# Antibody Fv variants against cold shock-like protein CspB

The target is cold shock-like protein CspB from Gammaproteobacteria.

Target sequence: METGTVKWFNNAKGFGFICPEGGGEDIFAHYSTIQMDGYRTLKAGQMVNFDVHQGPKGNHASLIVPLGLDVVLQEAIPQEHAALA

Starting Fv, numbered sequentially along each chain: VH: EVQLLESGGGLVQPGGSLRLSCAASGFTGEPLVMSWVRQAPGKGLEWVSSIEVMNDSAYYADSVKGRFTISRDNSKNTLYLQMNSLRAEDTAVYYCARHEKAAGSFGLYMDVWGQGTTVTVSS VL: QAVLTQPASLSASPGASASLTCTLRSGINVDDYLIYWYQQKPGSPPQYLLRYYSDSSKQQGSGVPSRFSGSKDASANAGILLISGLQSEDEADYYCMIELIHKDVFGGGTKLTVL

The two are predicted to dock like this:
């Protein structure tokens, strides 16, 4: 179980990447592995706990648990802000 | 020089099948998303299907669900579109596109497009 | 009802400006979406021009002249592509696009004629 910060997440396509707290390569995050009720999404800058698995295409996050003030179940509208970059 | 090159188009009867290929060359890394977009003669662009490369998740336009299958061969940098139960309304130029993400953005725009391959479904 | 609606054609003079609209259907709000723009010349594949979310969140495609810009008209629920200083090579078809959940949606396209 590692901790990291969401680098970016595309709500329409349902994926993004996490920057692990300890450094290293960005970790792929897919909506199907996010542990929350309702529409599963993340926001840039959000802190998460997760497990890492090595796949053929690089490191994938699993069992993603949003932390802190999270974590808001969003509307189904697929939107993001450049302010998060 | 980066390139996408489609192939596999042709003339086919209604109810027939075709498999389109899209060969990628000159890229320095894996794509995040690849798509097929079609354009019927004299008409606009219609998104057909996308695949998310990291986990092979695939999505389809309602007009093609259950008939078309997108896939890719990692070892050959090749994207496929298997088209079954073809109909006259599937007649179009089929483009392959690679999405990119700009720095500081979460959107994925279709940056590199192939020249297209023509599919004609006619009796 | 179409998700994105664009006028079928638009004409403008060389050196003038053209304002191309992309109207979202009722029930979805333009303020919530990245609006992408693509250019297509006859016989060629489309090419990415730019995307616009807000003045602080926008991106120009590589090699796309600064006379192309994006904006939104919230009262019309529309994305806008502005082409200033029109040149003859700007004559083309222009498509807007948005990302919906697990699908991309194009507008019907606008044919811009530079007379």
């Amino acid at each position: 179980m590692e901790t990291g910060t969401v680098k970016w997440f595309n709500n329409a396509k349902g994926f993004g990447f996490i920057c692990p707290e300890g450094g290293g390569e960005d970790i792929f995050a897919h909506y199907s592995t996010i542990q929350m009720d309702g529409y599963r999404t993340l926001k840039a800058g959000q802190m998460v706990n997760f497990d890492v698995h090595q796949g053929p295409k690089g490191n994938h996050a699993s069992l993603i648990v949003p932390l802190g003030l999270d974590v808001v179940l969003q509307e189904a509208i697929p939107q993001e802000h450049a302010a998060l970059a | 020089e980066v390139q996408l090159l489609e192939s596999g188009g042709g003339l086919v009867q209604p109810g027939g099948s075709l498999r389109l290929s899209c060969a990628a060359s000159g890229f320095t890394g894996e794509p995040l998303v690849m798509s097929w977009v079609r354009q019927a003669p004299g008409k606009g662009l219609e998104w057909v299907s996308s695949i998310e490369v990291m986990n092979d998740s695939a999505y389809y336009a309602d007009s093609v669900k259950g008939r078309f299958t997108i896939s890719r061969d990692n070892s050959k940098n090749t994207l496929y579109l298997q088209m079954n139960s073809l109909r006259a309304e599937d007649t179009a130029v089929y483009y392959c596109a690679r999405h990119e993400k700009a720095a500081g953005s979460f959107g994925l725009y279709m940056d590199v497009w192939g020249q297209g391959t023509t599919v004609t479904v006619s009796s | 009802q179409a998700v994105l609606t664009q006028p079928a054609s638009l004409s403008a003079s060389p050196g003038a400006s053209a304002s191309l609209t992309c109207t979202l259907r009722s029930g979805i709000n333009v303020d919530d979406y990245l609006i992408y723009w693509y250019q297509q010349k006859p016989g060629s594949p489309p090419q990415y021009l730019l995307r616009y979310y807000s003045d602080s969140s926008k991106q120009q495609g590589s090699g796309v002249p600064s006379r192309f810009s994006g904006s939104k008209d919230a009262s019309a629920n529309a994305g806008i592509l502005l082409i200033s200083g029109l040149q003859s090579e700007d004559e083309a078809d222009y498509y807007c696009m948005i990302e919906l959940i697990h699908k991309d949606v194009f507008g019907g396209g606008t044919k811009l004629t530079v007379l």

All structures are computed, and each statement about binding is a prediction drawn from them, not a measurement.

## Step 1: heavy F106S

Heavy Phe106, which hydrogen-bonds through its backbone to target Asn10, becomes serine. By the model, the variant is less likely to bind than the starting design, which remains the template. No reliable pose emerges; serine may offer too little surface for packing.

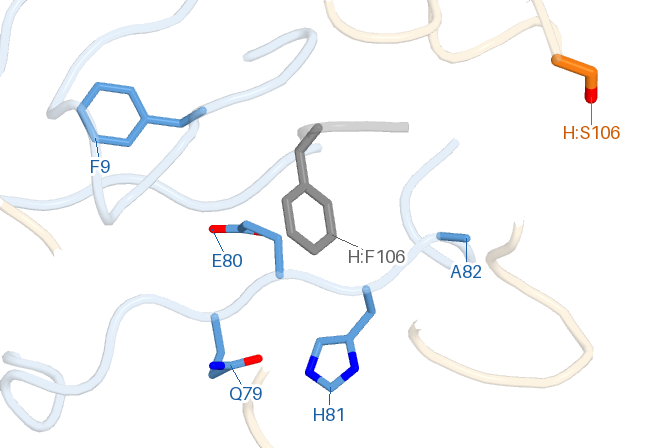
Heavy F106S overlaid on the template pose near target Phe9 and Glu80, with the old side chain gray, the new one orange and target residues blue. Throughout, dashed lines are the polar contacts of just the one model drawn; the description keeps to bonds found in a majority of the models.

## Step 2: light Y33N+L100P

Light Tyr33 rests against target Ile77 and Pro78, while light Leu100 grazes target Ala12. Replacing them with asparagine and proline makes predicted binding less likely. The pose is uncertain, and either lost aromatic packing or a proline-constrained CDR-L3 could be responsible.

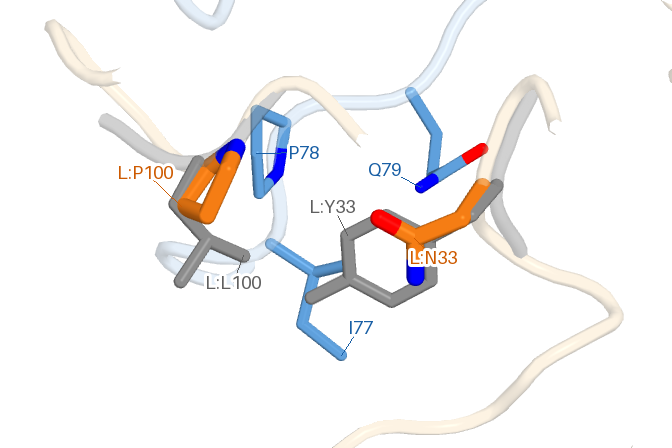
Light Y33N+L100P overlaid on the template pose beside target Ile77, Pro78 and Gln79.

## Step 3: heavy K101A + light L34D

Alanine replaces heavy Lys101, which lies against target Trp8, and aspartate replaces light Leu34, which has no stable partner. The model finds binding about equally likely, and neither mutation is kept. Heavy Ala101 still touches Trp8, suggesting that this contact needs neither lysine's length nor its charge.

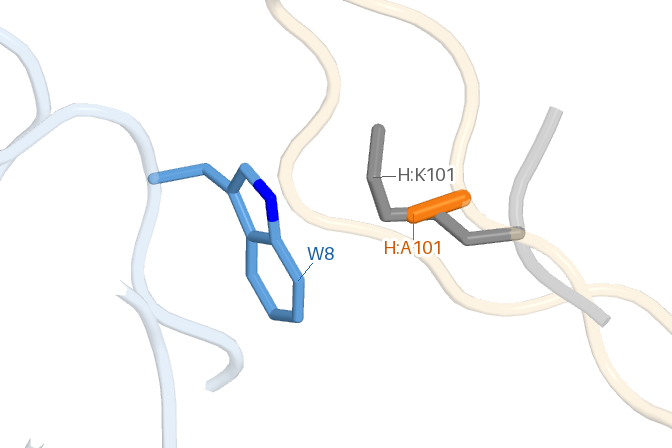
Heavy K101A beside target Trp8.

## Step 4: light D32H

Light Asp32, in marginal contact with target Ile77 and Pro78, becomes histidine. This variant is less likely to bind in the model. It cannot be placed reliably, though a bulky ring may fit this part of CDR-L1 poorly.

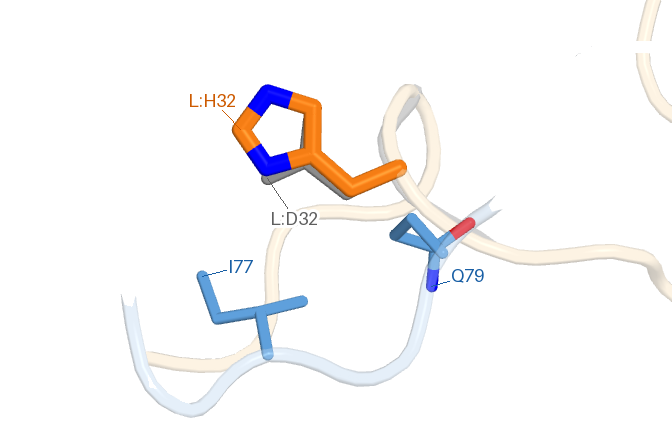
Light D32H overlaid on the template pose near target Ile77 and Gln79.

## Step 5: light Y53K+L100G

Lysine replaces light Tyr53, which has no lasting target contact, and glycine replaces light Leu100 at the edge of target Ala12. The modelled likelihood of binding falls. No dependable pose results; glycine might loosen CDR-L3, but neither mutation is tested alone.

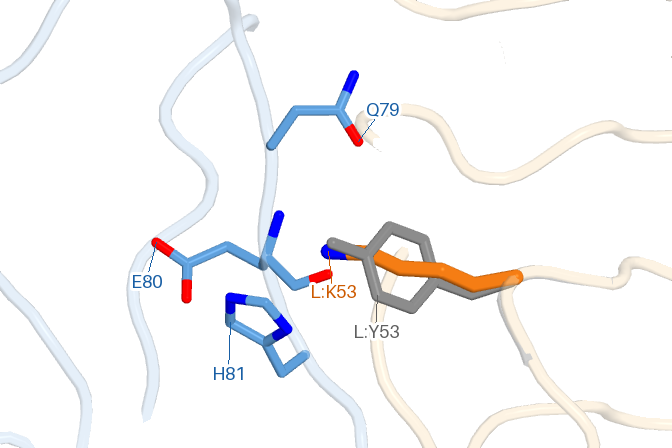
Light Y53K overlaid on the template pose near target Gln79, Glu80 and His81.

## Step 6: light H102V

Light His102 shares a backbone hydrogen bond with target Ala12 and lies against target Lys13 and Tyr31. With valine there, the Fv is predicted to be less likely to bind. Its placement is unresolved, but a short, branched side chain may reproduce neither histidine's reach nor its backbone geometry.

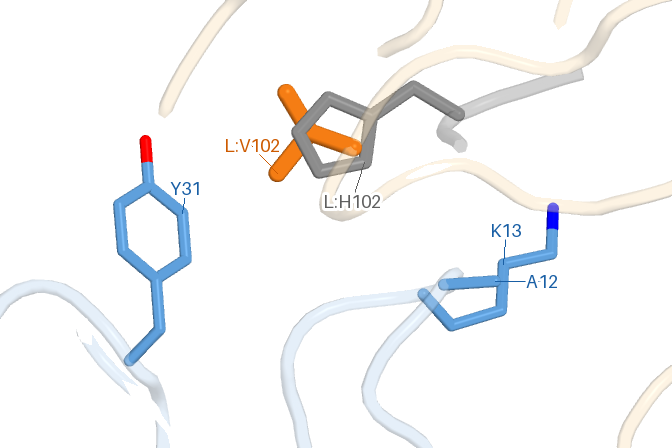
Light H102V with target Ala12, Lys13 and Tyr31.

## Step 7: heavy L32V + light H102S

Valine shortens heavy Leu32, which sits on target Trp8, Phe15 and Phe17, while serine removes the light His102 ring from target Lys13 and Tyr31. Binding is less likely, by the model. The complex is poorly defined, and reduced packing at either site is a plausible cause.

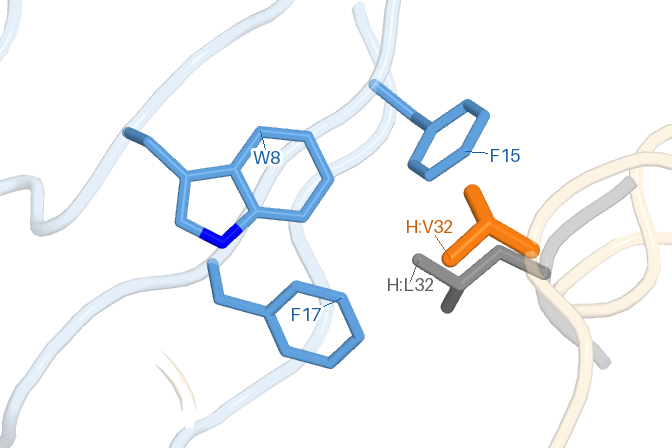
Heavy L32V overlaid on the template pose against target Trp8, Phe15 and Phe17.

## Step 8: heavy D56Y + light D32Y

Tyrosines replace heavy Asp56, which brushes target Lys57, and light Asp32, which brushes target Ile77 and Pro78. The model rates this pair less likely to bind and settles on no clear pose. Added bulk or the loss of a negative charge near Lys57 could contribute.

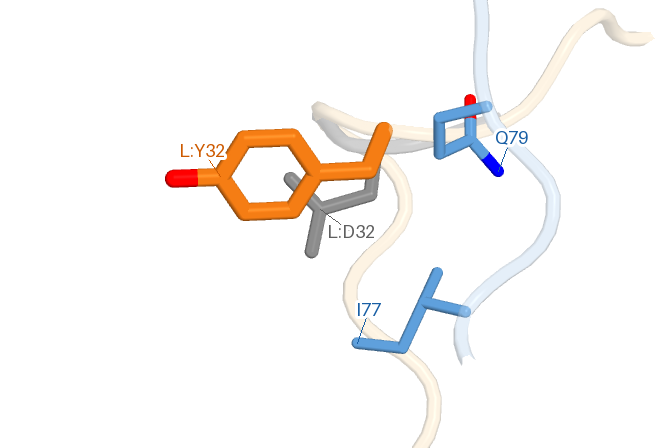
Light D32Y overlaid on the template pose near target Ile77 and Gln79.

## Step 9: heavy H99E + light L34N

Heavy His99, which scarcely reaches target Lys13, becomes glutamate, and light Leu34, without a stable contact, becomes asparagine. The variant is far more likely to bind, by the model, and becomes the template.

Heavy Glu99 forms a salt bridge with Lys13, and heavy Phe106 gains packing against target Trp8 and Ala44. Light Asn34 has no steady partner in this pose. The new charge pair is a plausible explanation, as it adds a third carboxylate to those of light Glu99 and Asp104 around that lysine, but the two mutations are not separated.

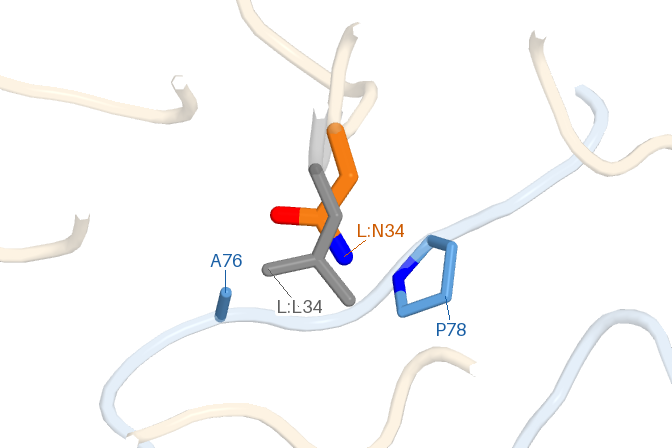
Light L34N near target Ala76 and Pro78.

## Step 10: heavy E52I

Isoleucine replaces heavy Glu52, which in this template touches target Phe15 and hydrogen-bonds to target His30. Predicted binding becomes far more likely, and the mutation is carried forward.

Heavy Ile52 contacts both Phe15 and Phe28 of the target, and the pose shifts. Heavy Ser57 and Tyr59 take over hydrogen bonding to His30 from heavy Asn55, and Tyr59 also bonds to the target Lys13 backbone. Heavy Val53 loses its bond to target Lys57, and light Tyr33 leaves target Gln79. A nonpolar side chain probably suits this aromatic patch better than a carboxylate, which is costly to shield from water.

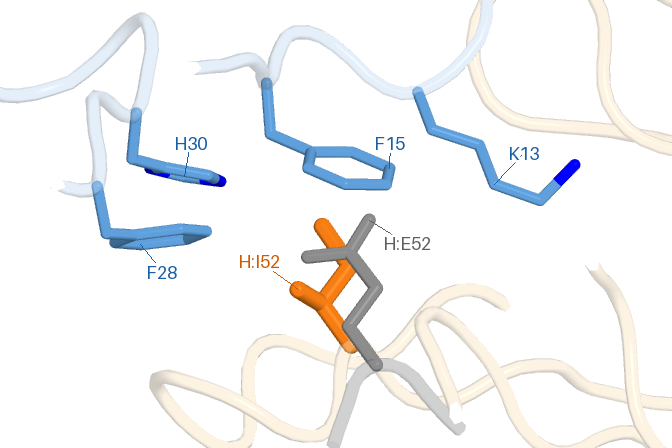
Heavy E52I among target Lys13, Phe15, Phe28 and His30.

## Step 11: light D32H+E99I

Light Asp32 now touches target His81 and shares a backbone hydrogen bond with it. Light Glu99 hydrogen-bonds to target Asn10, touches Ala12 and pairs with Lys13. With histidine and isoleucine in their respective places, the model finds binding far less likely.

Light His32 has no stable contact, while light Ile99 touches Ala12 and Lys13 without either polar interaction. Heavy Val33 also loses contact with Lys13. Removing a charged partner from this polar site probably hurts, although light D32H was already unfavorable alone.

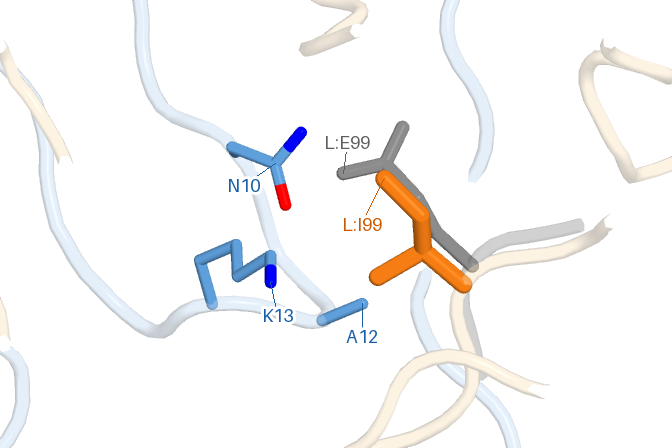
Light E99I with target Asn10, Ala12 and Lys13.

## Step 12: light D32E

Glutamate lengthens light Asp32 by one carbon beside target His81. The predicted likelihood of binding is essentially unchanged, and the template stays. The backbone bond and packing with His81 persist, which may explain the tolerance even though light Tyr33 and Tyr53 each lose an interaction.

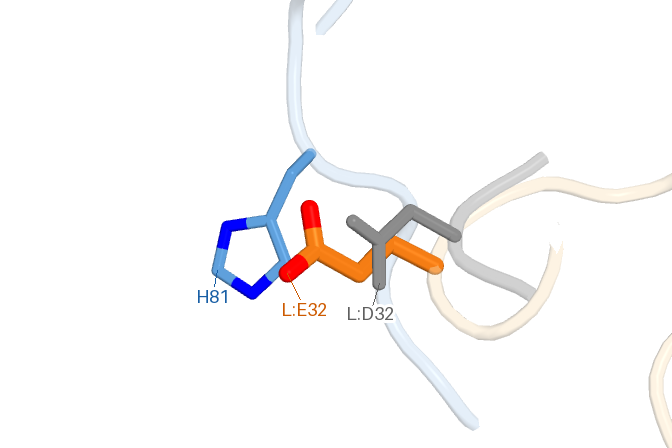
Light D32E beside target His81.

## Step 13: light R51I+Y53H

Light Arg51, a framework residue, grazes target Glu80, while light Tyr53 now lies against Glu80 and bonds to the target Gln79 backbone. Changing them to isoleucine and histidine leaves the Fv about as likely to bind in the model, and neither is retained. Both new residues lack steady contacts, and heavy Ser105 loses its bond to Glu80. These interactions may matter little, or the restored bond from heavy Val53 to target Lys57 may compensate.

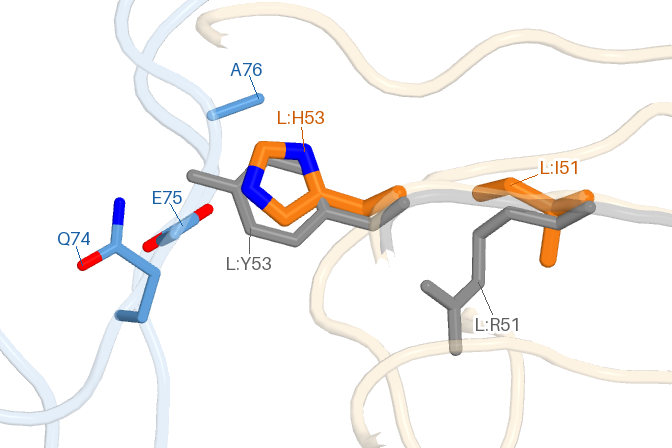
Light R51I+Y53H near target Gln74, Glu75 and Ala76, with the template overlaid on the new pose.

## Step 14: light D32P+I101D

Proline replaces light Asp32 at target His81, and aspartate replaces light Ile101, which touches target Tyr39, Ala82, Ala83 and Leu84. By the model, binding is about as likely as before, so the template stands. Light Pro32 preserves the His81 contacts, suggesting that they need no charge. Light Asp101 trades its packing for a backbone hydrogen bond with Ala82, which may offset the loss.

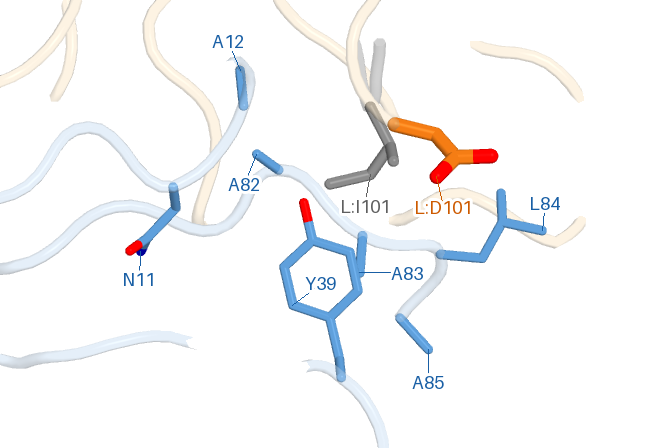
Light I101D near target Ala12, Tyr39, Ala82 and Leu84.

## Step 15: light N34I+D104Y

Light Asn34, now hydrogen-bonded to target Glu80, becomes isoleucine, and light Asp104, salt-bridged to target Lys13, becomes tyrosine. The resulting Fv is far less likely to bind, according to the model.

Light Ile34 has no steady partner, and hydrogen bonds from other residues to target Gln79, Glu80 and Ala83 disappear. Light Tyr104 touches and hydrogen-bonds to Lys13 but cannot balance its charge. The lost salt bridge, the disturbed polar network or both may account for the decline.

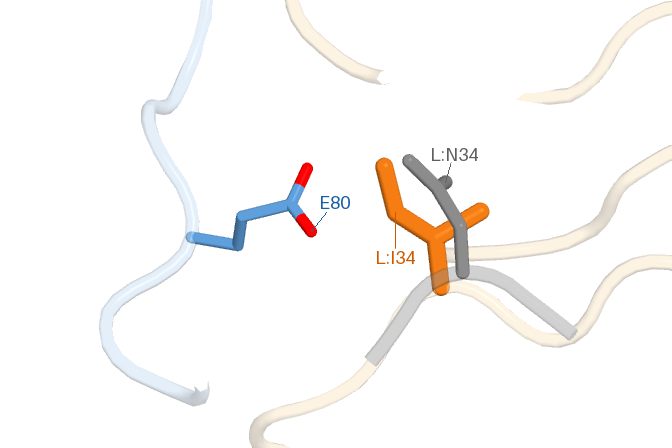
Light N34I beside target Glu80.

## Step 16: heavy V33T + light Y53K

Threonine replaces heavy Val33, which contacts target Lys13 and Phe15, and lysine replaces light Tyr53 at target Gln79 and Glu80. The model sees binding as about equally likely, and the template is retained. Heavy Thr33 keeps only the Lys13 contact, and light Lys53 makes no lasting one. Threonine's valine-like shape may suffice, and light Tyr53 again appears dispensable.

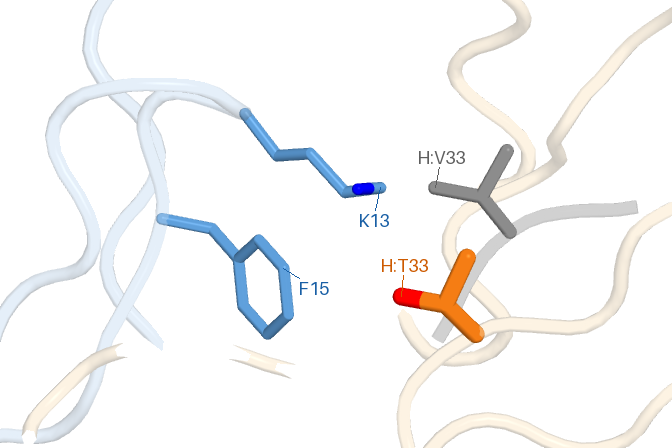
Heavy V33T with target Lys13 and Phe15.

## Step 17: heavy Y59D+F106T

Heavy Tyr59 touches target Lys13 and hydrogen-bonds to its backbone and to target His30. Heavy Phe106 lies against target Trp8, Ala44 and Ile77, with backbone bonds to Asn10 and Glu80. Changing them to aspartate and threonine makes the Fv more likely to bind, by the model, and both mutations enter the template.

Heavy Asp59 has no stable contact. Heavy Thr106 keeps the Trp8 packing and Asn10 bond, touches target Phe9 and hydrogen-bonds to its backbone. Threonine combines a hydroxyl with a methyl group that serine lacks, which might explain the contrast with step 1. However, the template differs, and the effect of Y59D is not isolated.

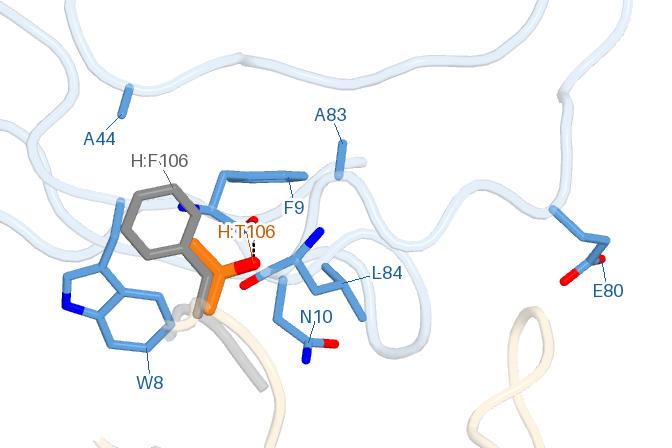
Heavy F106T with target Trp8, Phe9, Asn10, Ala44 and Glu80.

## Heavy E52I+Y59D+H99E+F106T + light L34N

The best design combines steps 9, 10 and 17. It has a confidently modelled interface and is predicted to be far more likely to bind than the starting Fv.

Final sequence: VH: EVQLLESGGGLVQPGGSLRLSCAASGFTGEPLVMSWVRQAPGKGLEWVSSIIVMNDSADYADSVKGRFTISRDNSKNTLYLQMNSLRAEDTAVYYCAREEKAAGSTGLYMDVWGQGTTVTVSS VL: QAVLTQPASLSASPGASASLTCTLRSGINVDDYNIYWYQQKPGSPPQYLLRYYSDSSKQQGSGVPSRFSGSKDASANAGILLISGLQSEDEADYYCMIELIHKDVFGGGTKLTVL

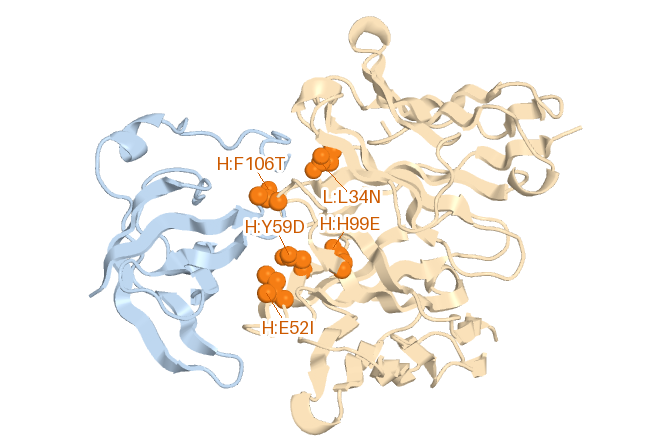
The whole final complex, with the target pale blue, the Fv pale orange and side chains that differ from the start as orange spheres.

The predictions favor nonpolar side chains on the target's aromatic strands: heavy Leu32, Ile52 and Met54 together cover Trp8, Phe15, Phe17 and Phe28, with the clearest evidence for Ile52. Around target Lys13 and Asn10 they favor acids. In the final complex, heavy Glu99 and light Asp104 pair with the lysine, while light Glu99 hydrogen-bonds to the asparagine. Light His102 suits the site at target Ala12 and Tyr31, and heavy Thr106 supplies both packing and hydrogen bonds along target Trp8 to Asn10.

Heavy position 101 and light positions 51, 53 and 101 appear more tolerant. The predictions argue against a carboxylate at heavy 52, an aromatic ring at light 32, valine at light 102 and serine at heavy 106. On the less direct evidence of paired mutations, they also disfavor proline or glycine at light 100 and the removal of the acids surrounding target Lys13.